Fitting a nanobody to an acidic patch on an MmcQ/YjbR protein

How do you grip a surface made mostly of loops and rich in carboxylates? Acidic side chains give up water reluctantly and need polar partners in return, while the nonpolar groups among them need a close fit. That is the problem posed by our target, an MmcQ/YjbR family DNA-binding protein from a Chloroflexota bacterium. Every structure and outcome here is computed, a model's reasonable guess rather than a measurement.

Target sequence: MPEFTHDPEMEPVLDNLMAGMPHVTKGKMFGYPGYKVNGKLAVGLFDVGLTAKVGAEKAQEVIGQPGVQAFEPMPGRVWKDWVHIVEDNLDDYAKHRALYEFAVQYVAENG

Starting nanobody: DVQLQASGGGSVQAGGSLRLSCVASQNISDIKFIGWYRQVPGSQRERVALITKRRIIIAGSVEGRFTISRDNAKNSIYLQMNNLKPEDSAVYYCRAVLNEVYWGQGTQVTVSS

Structure prediction before any mutation:
């Protein structure tokens, strides 16, 4: 099982971003804060930023955009359905709202 | 608890350099996140540079000018600040994350034009 860490400063950032999202419930991703849809993780904290499950097709489309990286929780192990979002300024995480919304919808439809 | 002692601030002309030091009270190899933040009066603290278990992160505003390094034997991290600009003037704070977040006292950096 991968060992996940997160920076505590990101929890209020995530909570504010998800506060208006329908059908989400705050829970944990490997013991760290995250938001679930139908009991399945959609968006969570990881390292210095956030992860979002968007599916492999969407992930391939957005990886490489500013602030959006492949999600590699273990060296050499890319989780193809997920992206890792990292920004220098906490206010800039709101720029990726469409991805968080997409993740919630994706997980609601595909689990 | 982790205590953090920051030092190395001062006044310098634009284009100059300073090196900040932060000494931790315990092994920095056990610290999940350790690095530097800065704050101008009336503004929020902003992350400048960070060492995690996975990577080193430098804020885009200082990339190419600032570097962060560690010396595990001395339980210390350093911020080398080159080509300083007046907008780099701030109080710089060392921050560490283990089970909780710990802050050092600030050290003032003043860059005159």
């Amino acid at each position: 099982m991968p060992e996940f860490t997160h920076d505590p400063e990101m929890e209020p950032v995530l909570d504010n971003l998800m506060a208006g999202m329908p059908h989400v419930t705050k829970g944990k991703m490997f013991g760290y804060p995250g938001y679930k849809v139908n009991g399945k993780l959609a968006v969570g904290l990881f390292d210095v930023g956030l992860t979002a499950k968007v599916g492999a097709e969407k992930a391939q489309e957005v990886i490489g955009q500013p602030g959006v990286q492949a999600f590699e929780p273990m060296p050499g192990r890319v989780w193809k359905d997920w992206v890792h979002i990292v920004e220098d300024n906490l206010d800039d995480y709101a720029k990726h709202r469409a991805l968080y919304e997409f993740a919630v919808q994706y997980v609601a439809e595909n689990g | 608890d982790v205590q953090l002692q920051a030092s190395g601030g001062g006044s310098v002309q634009a284009g100059g350099s300073l090196r900040l030091s932060c000494v931790a009270s315990q092994n920095i190899s056990d610290i999940k996140f350790i690095g530097w933040y800065r704050q101008v009066p009336g503004s929020q603290r902003e992350r400048v540079a960070l060492i995690t278990k996975r990577r080193i992160i430098i804020a885009g505003s200082v990339e190419g000018r600032f570097t962060i390094s560690r010396d595990n034997a001395k339980n210390s991290i350093y911020l080398q600040m080159n080509n300083l600009k007046p907008e780099d003037s701030a109080v710089y704070y060392c921050r560490a994350v283990l089970n909780e977040v710990y802050w050092g006292q600030g050290t003032q950096v003043t860059v005159s034009s």

Numbering runs sequentially along each chain, without an antibody scheme. The site includes target Thr5 through Glu9, Phe46 through Val48, and Val86 through Asp88. Each candidate alters the binder and is compared with the incumbent, the best design so far, initially the starting nanobody.

Imagine changing only isoleucine 57 to leucine, in CDR2. How does affinity compare? Prediction: lower. Ile57 rests against target Val48, whereas the leucine candidate cannot be placed with confidence. The two residues are equal in size and differ in where they branch, so branching near the backbone may matter here.

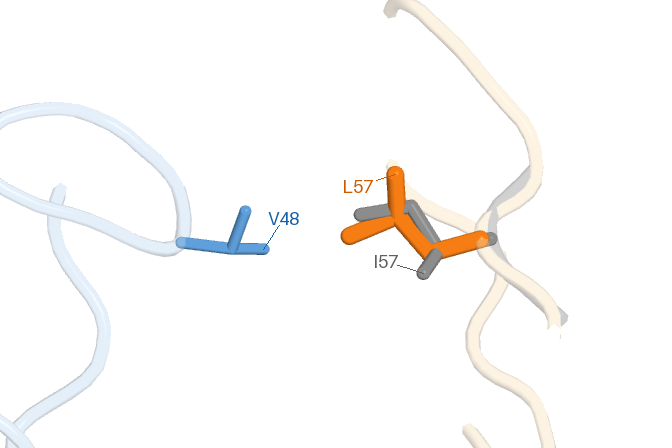
Isoleucine 57 to leucine, overlaid on the earlier pose near target Val48, with the old side chain gray, the new one orange and target residues blue. In every panel, a dashed line is a polar contact in that particular model; the text counts only contacts that most of the models share.

Is arginine 54 to asparagine, also in CDR2, a gain, a loss or a wash? Prediction: a loss. Arg54 lies against target Phe46 and Pro73 and hydrogen bonds to the backbone of target Glu72 and Pro73. With asparagine, no reliable pose emerges. A short polar amide is probably poor cover for the phenylalanine ring.

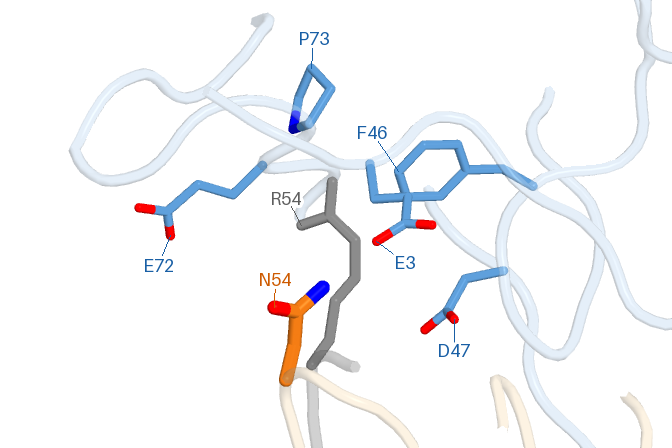
Arginine 54 to asparagine, with target Phe46, Asp47, Glu72 and Pro73.

Does phenylalanine 33 to asparagine, in CDR1, strengthen or weaken binding? Prediction: it weakens it. Phe33 touches target Thr5, His6, Asp7, Asp47 and Val48, bridging separate stretches of chain. Asparagine leaves the docking uncertain, presumably because it offers too little nonpolar surface.

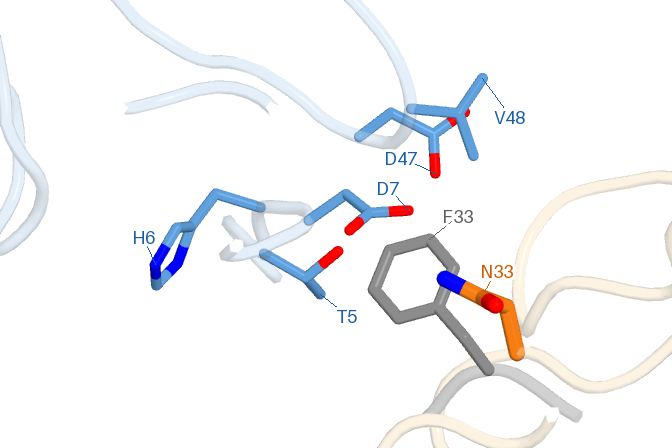
Phenylalanine 33 to asparagine, with target Thr5, His6, Asp7, Asp47 and Val48.

Should isoleucine 58 to valine, in CDR2, bind worse than the incumbent? Prediction: no, about the same. Ile58 only grazes target Asp88, and valine makes no lasting contact, so the missing carbon apparently contributes little. The incumbent stays.

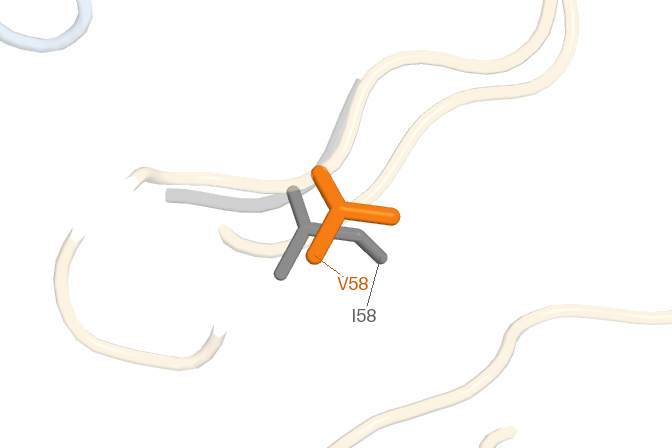
Isoleucine 58 to valine, with no target residue near enough to draw.

For tighter binding, is it worth making alanine 59 to asparagine in CDR2 together with arginine 95 to asparagine in CDR3? Prediction: no, it binds far worse. Ala59 merely brushes target Asp88, but Arg95 forms a salt bridge with target Asp7. The candidate has no dependable pose. Losing the bridge is a plausible cause, though we cannot separate the two changes.

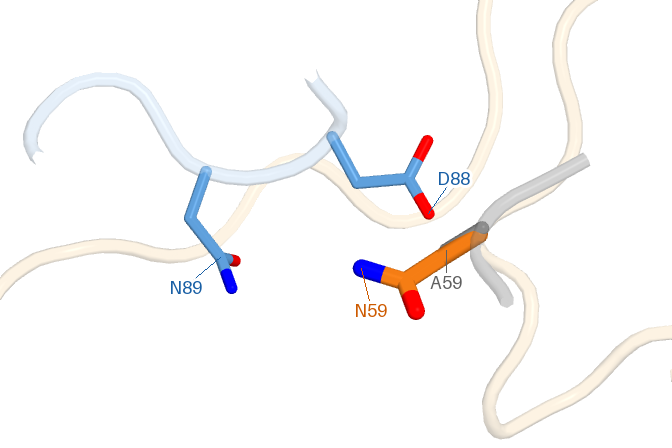
Alanine 59 to asparagine, with target Asp88 and Asn89.

Would arginine 95 to threonine, alone, leave binding unaffected? Prediction: no, binding drops sharply. Threonine has neither the charge nor the reach to replace the bridge to target Asp7, and the model cannot settle on a complex. Removing this arginine is enough for a large predicted loss.

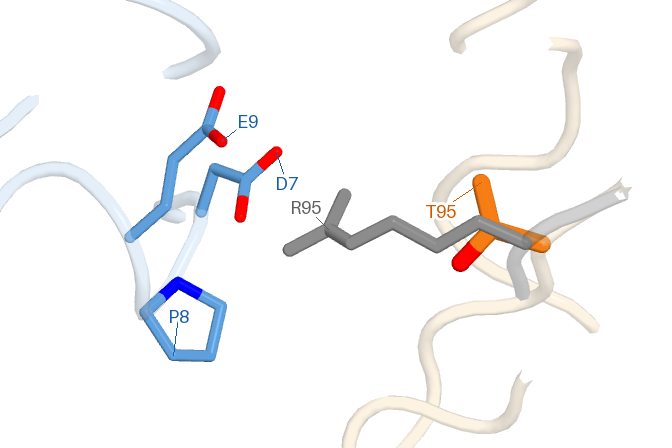
Arginine 95 to threonine, overlaid on the earlier pose near target Asp7, Pro8 and Glu9.

Suppose we combine phenylalanine 33 to tyrosine with threonine 52 to valine, in CDR2. Where does affinity go? Prediction: far lower. Phe33 has its broad contact, Thr52 just skims target Asp47 and Val48, and after the changes the pose is uncertain. One hydroxyl is added and another removed near the same target aspartate, and either could be responsible.

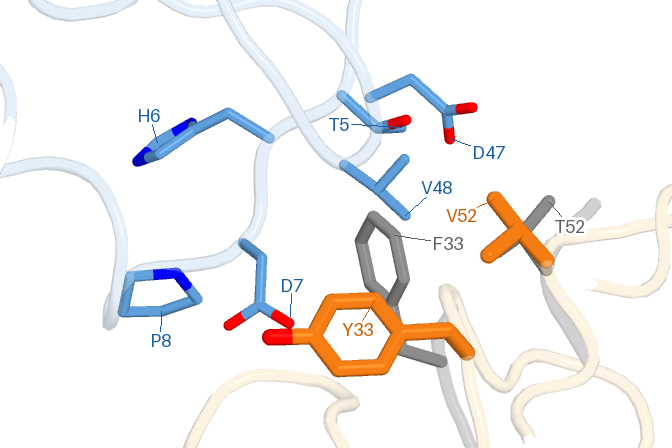
Phenylalanine 33 to tyrosine and threonine 52 to valine, overlaid on the earlier pose near target Thr5 through Pro8, Asp47 and Val48.

What about arginine 95 to valine: gain, loss or wash? Prediction: a large loss. Valine cannot pair with target Asp7, and no convincing complex forms. A short nonpolar side chain seems no better than a short polar one at replacing arginine beside this carboxylate.

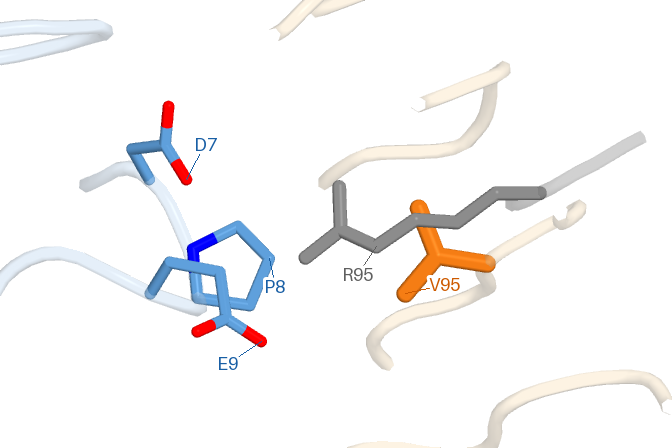
Arginine 95 to valine, with target Asp7, Pro8 and Glu9.

Does phenylalanine 33 to tyrosine by itself tighten or loosen binding? Prediction: it loosens it. The ring survives, yet its contacts around target His6 and Asp47 give way to an unreliable pose. The hydroxyl may lack room or a partner. The loss is smaller than with the earlier pair, suggesting that valine 52 adds harm there.

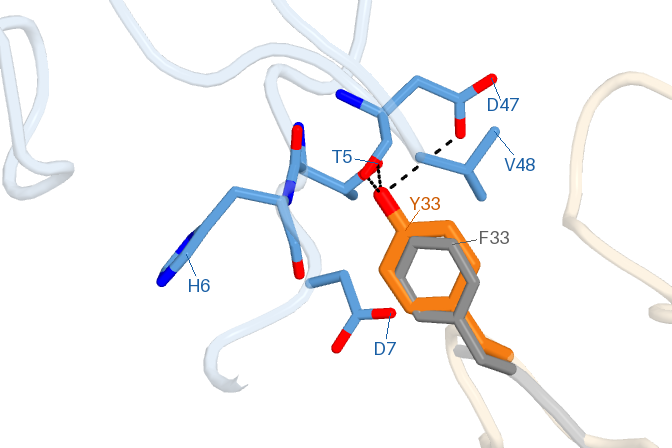
Phenylalanine 33 to tyrosine, with target Thr5, His6, Asp7, Asp47 and Val48.

Should we expect arginine 54 to isoleucine to bind worse than the incumbent? Prediction: no, better. Isoleucine gives up the backbone hydrogen bonds to target Glu72 and Pro73, but keeps contact with target Phe46 and adds target Asp47. Nearby, binder Thr52 now nestles against that aspartate and hydrogen bonds to it. Given the asparagine result, compact nonpolar bulk appears to suit position 54. This candidate becomes the incumbent.

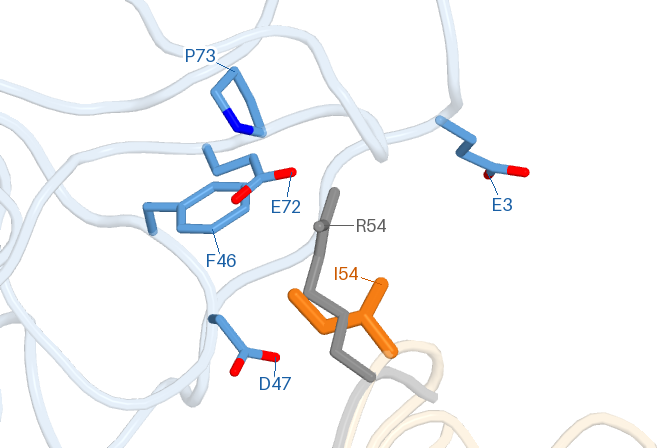
Arginine 54 to isoleucine, with target Phe46, Asp47, Glu72 and Pro73.

Is valine 101 to leucine, in CDR3, worth synthesizing for a tighter grip? Prediction: no, it binds much worse. Val101 sits against Pro8, in a target helix, and leucine fails to hold that contact. Binder Arg95 gains a salt bridge to target Glu9, which does not compensate. The proline ring probably fits best against the shorter side chain.

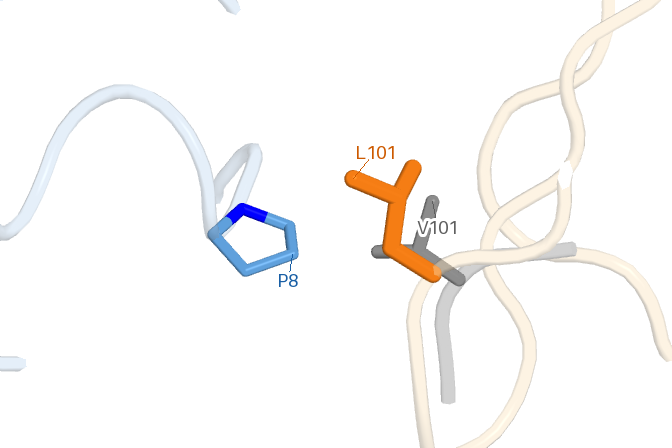
Valine 101 to leucine, with target Pro8.

Is it true that phenylalanine 33 to tyrosine plus valine 101 to leucine leaves binding untouched? Prediction: no, it falls steeply. Phe33's broad contact and Val101's contact with target Pro8 are replaced by an uncertain pose. Each change is unfavorable alone, and neither appears to rescue the other.

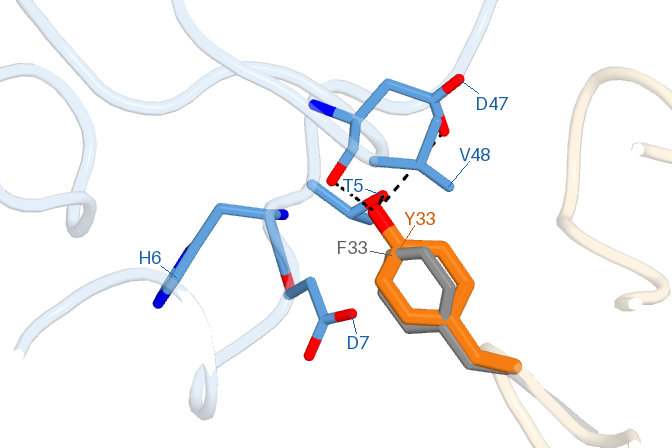
Phenylalanine 33 to tyrosine, with target Thr5, His6, Asp7, Asp47 and Val48.

Picture the incumbent with only arginine 95 to lysine. How does its affinity compare? Prediction: much lower. Lysine keeps the bridge to target Asp7 and adds one to target Glu9. Binder Gln44 and Arg47 even gain hydrogen bonds to target Asp91 and the backbone of target Asp88, respectively. But binder Phe33 loses target Thr5, and binder Tyr37 and Thr52 lose their hydrogen bonds to target Glu9 and Asp47. Charge alone is evidently insufficient; arginine's length and flat guanidinium may keep the surrounding contacts aligned.

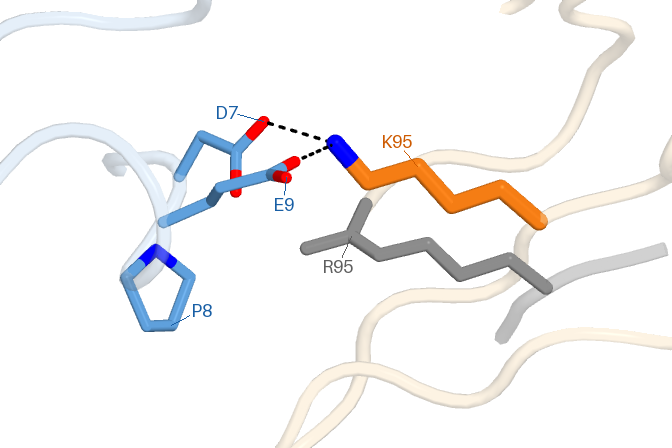
Arginine 95 to lysine, with target Asp7, Pro8 and Glu9.

Take phenylalanine 33 to methionine with isoleucine 57 to valine: gain, loss or wash? Prediction: a gain. Met33 keeps target His6, Asp7 and Asp47 while letting go of target Thr5 and Val48, and Val57 still meets target Val48. Methionine is nonpolar and flexible, and valine retains the early branch that leucine lacks. Either could explain the improvement, and both pass into the new incumbent.

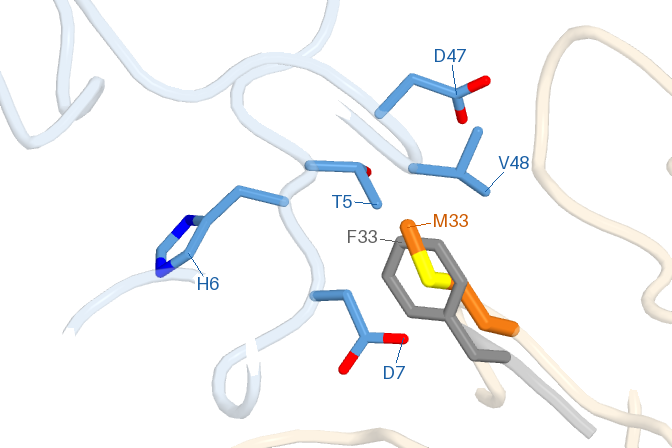
Phenylalanine 33 to methionine, with target Thr5, His6, Asp7, Asp47 and Val48.

Does threonine 52 to serine strengthen or weaken binding? Prediction: neither, it stays about level. Serine preserves the hydrogen bond to target Asp47 but loses threonine's snug contact with it. The hydroxyl therefore seems to matter more than the methyl. The incumbent keeps threonine.

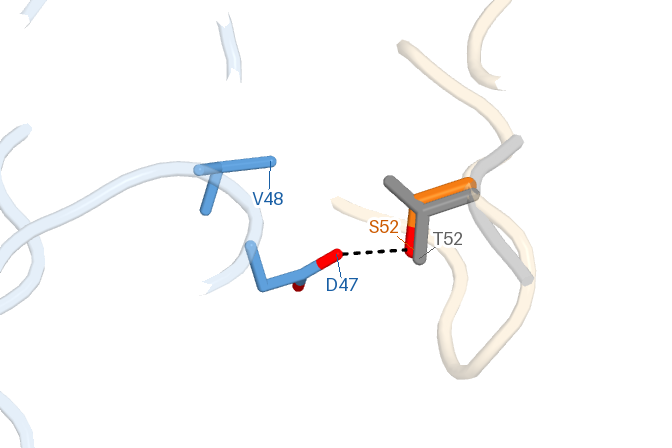
Threonine 52 to serine, with target Asp47 and Val48.

Will arginine 55 to tyrosine, in CDR2, bind worse than the incumbent? Prediction: yes, worse. Arg55 makes a salt bridge with target Asp47 and hydrogen bonds to target Gln69 and His84. Tyrosine simply leans on target Asp47 and His84, and binder Ile54 loses touch with that aspartate. The rigid ring may crowd its neighbor out of position.

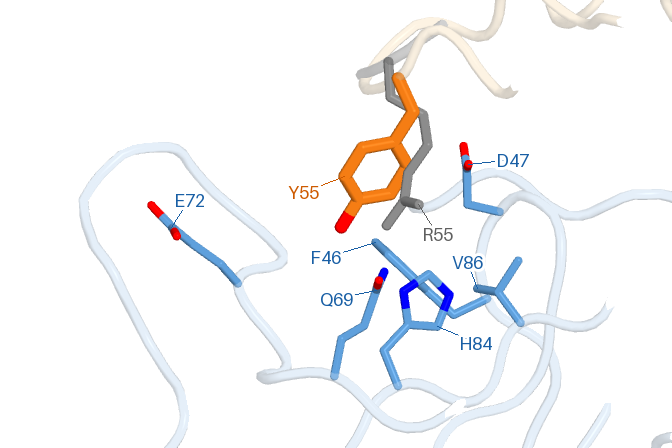
Arginine 55 to tyrosine, with target Asp47, Gln69 and His84.

Would lysine 53 to serine in CDR2, with valine 97 to proline in CDR3, be worth making? Prediction: no, binding is far weaker. Lys53 only just reaches target Glu3 and Thr5, while Val97 presses against target Pro8. The candidate finds no trustworthy pose. Proline could distort CDR3, and serine removes a positive charge near an acid, but neither change is tested alone.

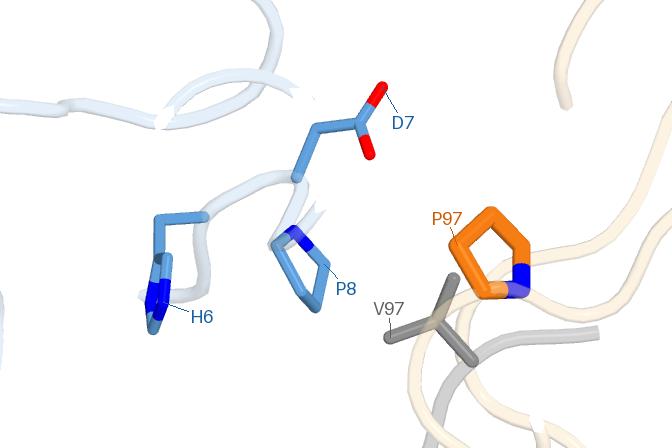
Valine 97 to proline, with target His6, Asp7 and Pro8.

Does isoleucine 54 to leucine leave binding as it is? Prediction: yes, essentially. Leucine covers target Phe46 and Asp47 as isoleucine does, although binder Arg55 loses its hydrogen bond to target His84. Nonpolar character seems to count for more than branching here. Isoleucine stays.

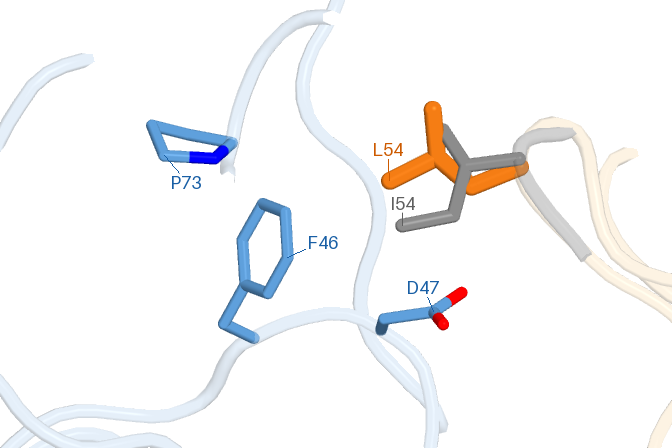
Isoleucine 54 to leucine, with target Phe46, Asp47 and Pro73.

Now imagine arginine 55 to glycine. How does affinity compare? Prediction: higher. The bridge to target Asp47 and the hydrogen bonds to target Gln69 and His84 disappear, and glycine makes no steady contact. Elsewhere, framework Arg47 of the binder comes to rest against target Val48. The contacts alone do not explain the gain. Perhaps glycine lets CDR2 settle where tyrosine would crowd it. This candidate becomes the incumbent.

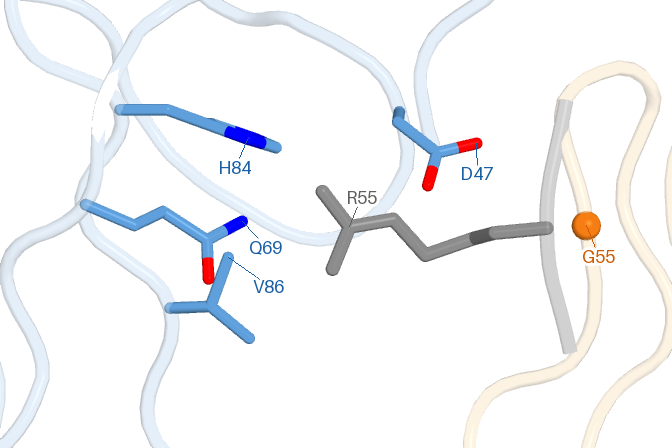
Arginine 55 to glycine, with target Asp47, Gln69, His84 and Val86.

That incumbent is the best design overall, carrying phenylalanine 33 to methionine, arginine 54 to isoleucine, arginine 55 to glycine and isoleucine 57 to valine. It is predicted to bind far better than the start, with a confidently modelled interface.

Final nanobody: DVQLQASGGGSVQAGGSLRLSCVASQNISDIKMIGWYRQVPGSQRERVALITKIGIVIAGSVEGRFTISRDNAKNSIYLQMNNLKPEDSAVYYCRAVLNEVYWGQGTQVTVSS

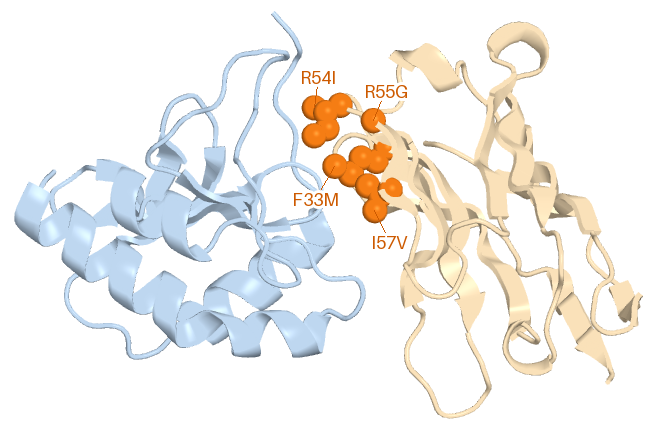
The final complex, with the target pale blue, the binder pale orange and side chains that differ from the start as orange spheres.

So what does this target want? The predictions favor a few well-placed polar partners. Binder Arg95 pairs with target Asp7, and even lysine is no substitute. A hydroxyl at binder position 52, from threonine or serine, serves target Asp47. The framework adds contacts whose residues are never varied: Tyr37 bonds to target Glu9, Arg47 to target Asp88 and the backbone of target Glu87, and the Gly60 backbone to target Asp88.

Around these, the predictions favor nonpolar side chains that fit closely. That means valines at binder positions 97 and 101 against target Pro8, and isoleucine or leucine at 54 against target Phe46. It also means methionine at 33 near target His6, Asp7 and Asp47, with valine at 57 against target Val48, a gain seen only as a pair. Position 55 does best as glycine.

They disfavor asparagine or tyrosine at 33, asparagine at 54, tyrosine at 55, and leucine at 57 or 101. Acidic as this site is, the predictions do not reward positive charge everywhere: the best design sheds two CDR2 arginines and keeps the one in CDR3.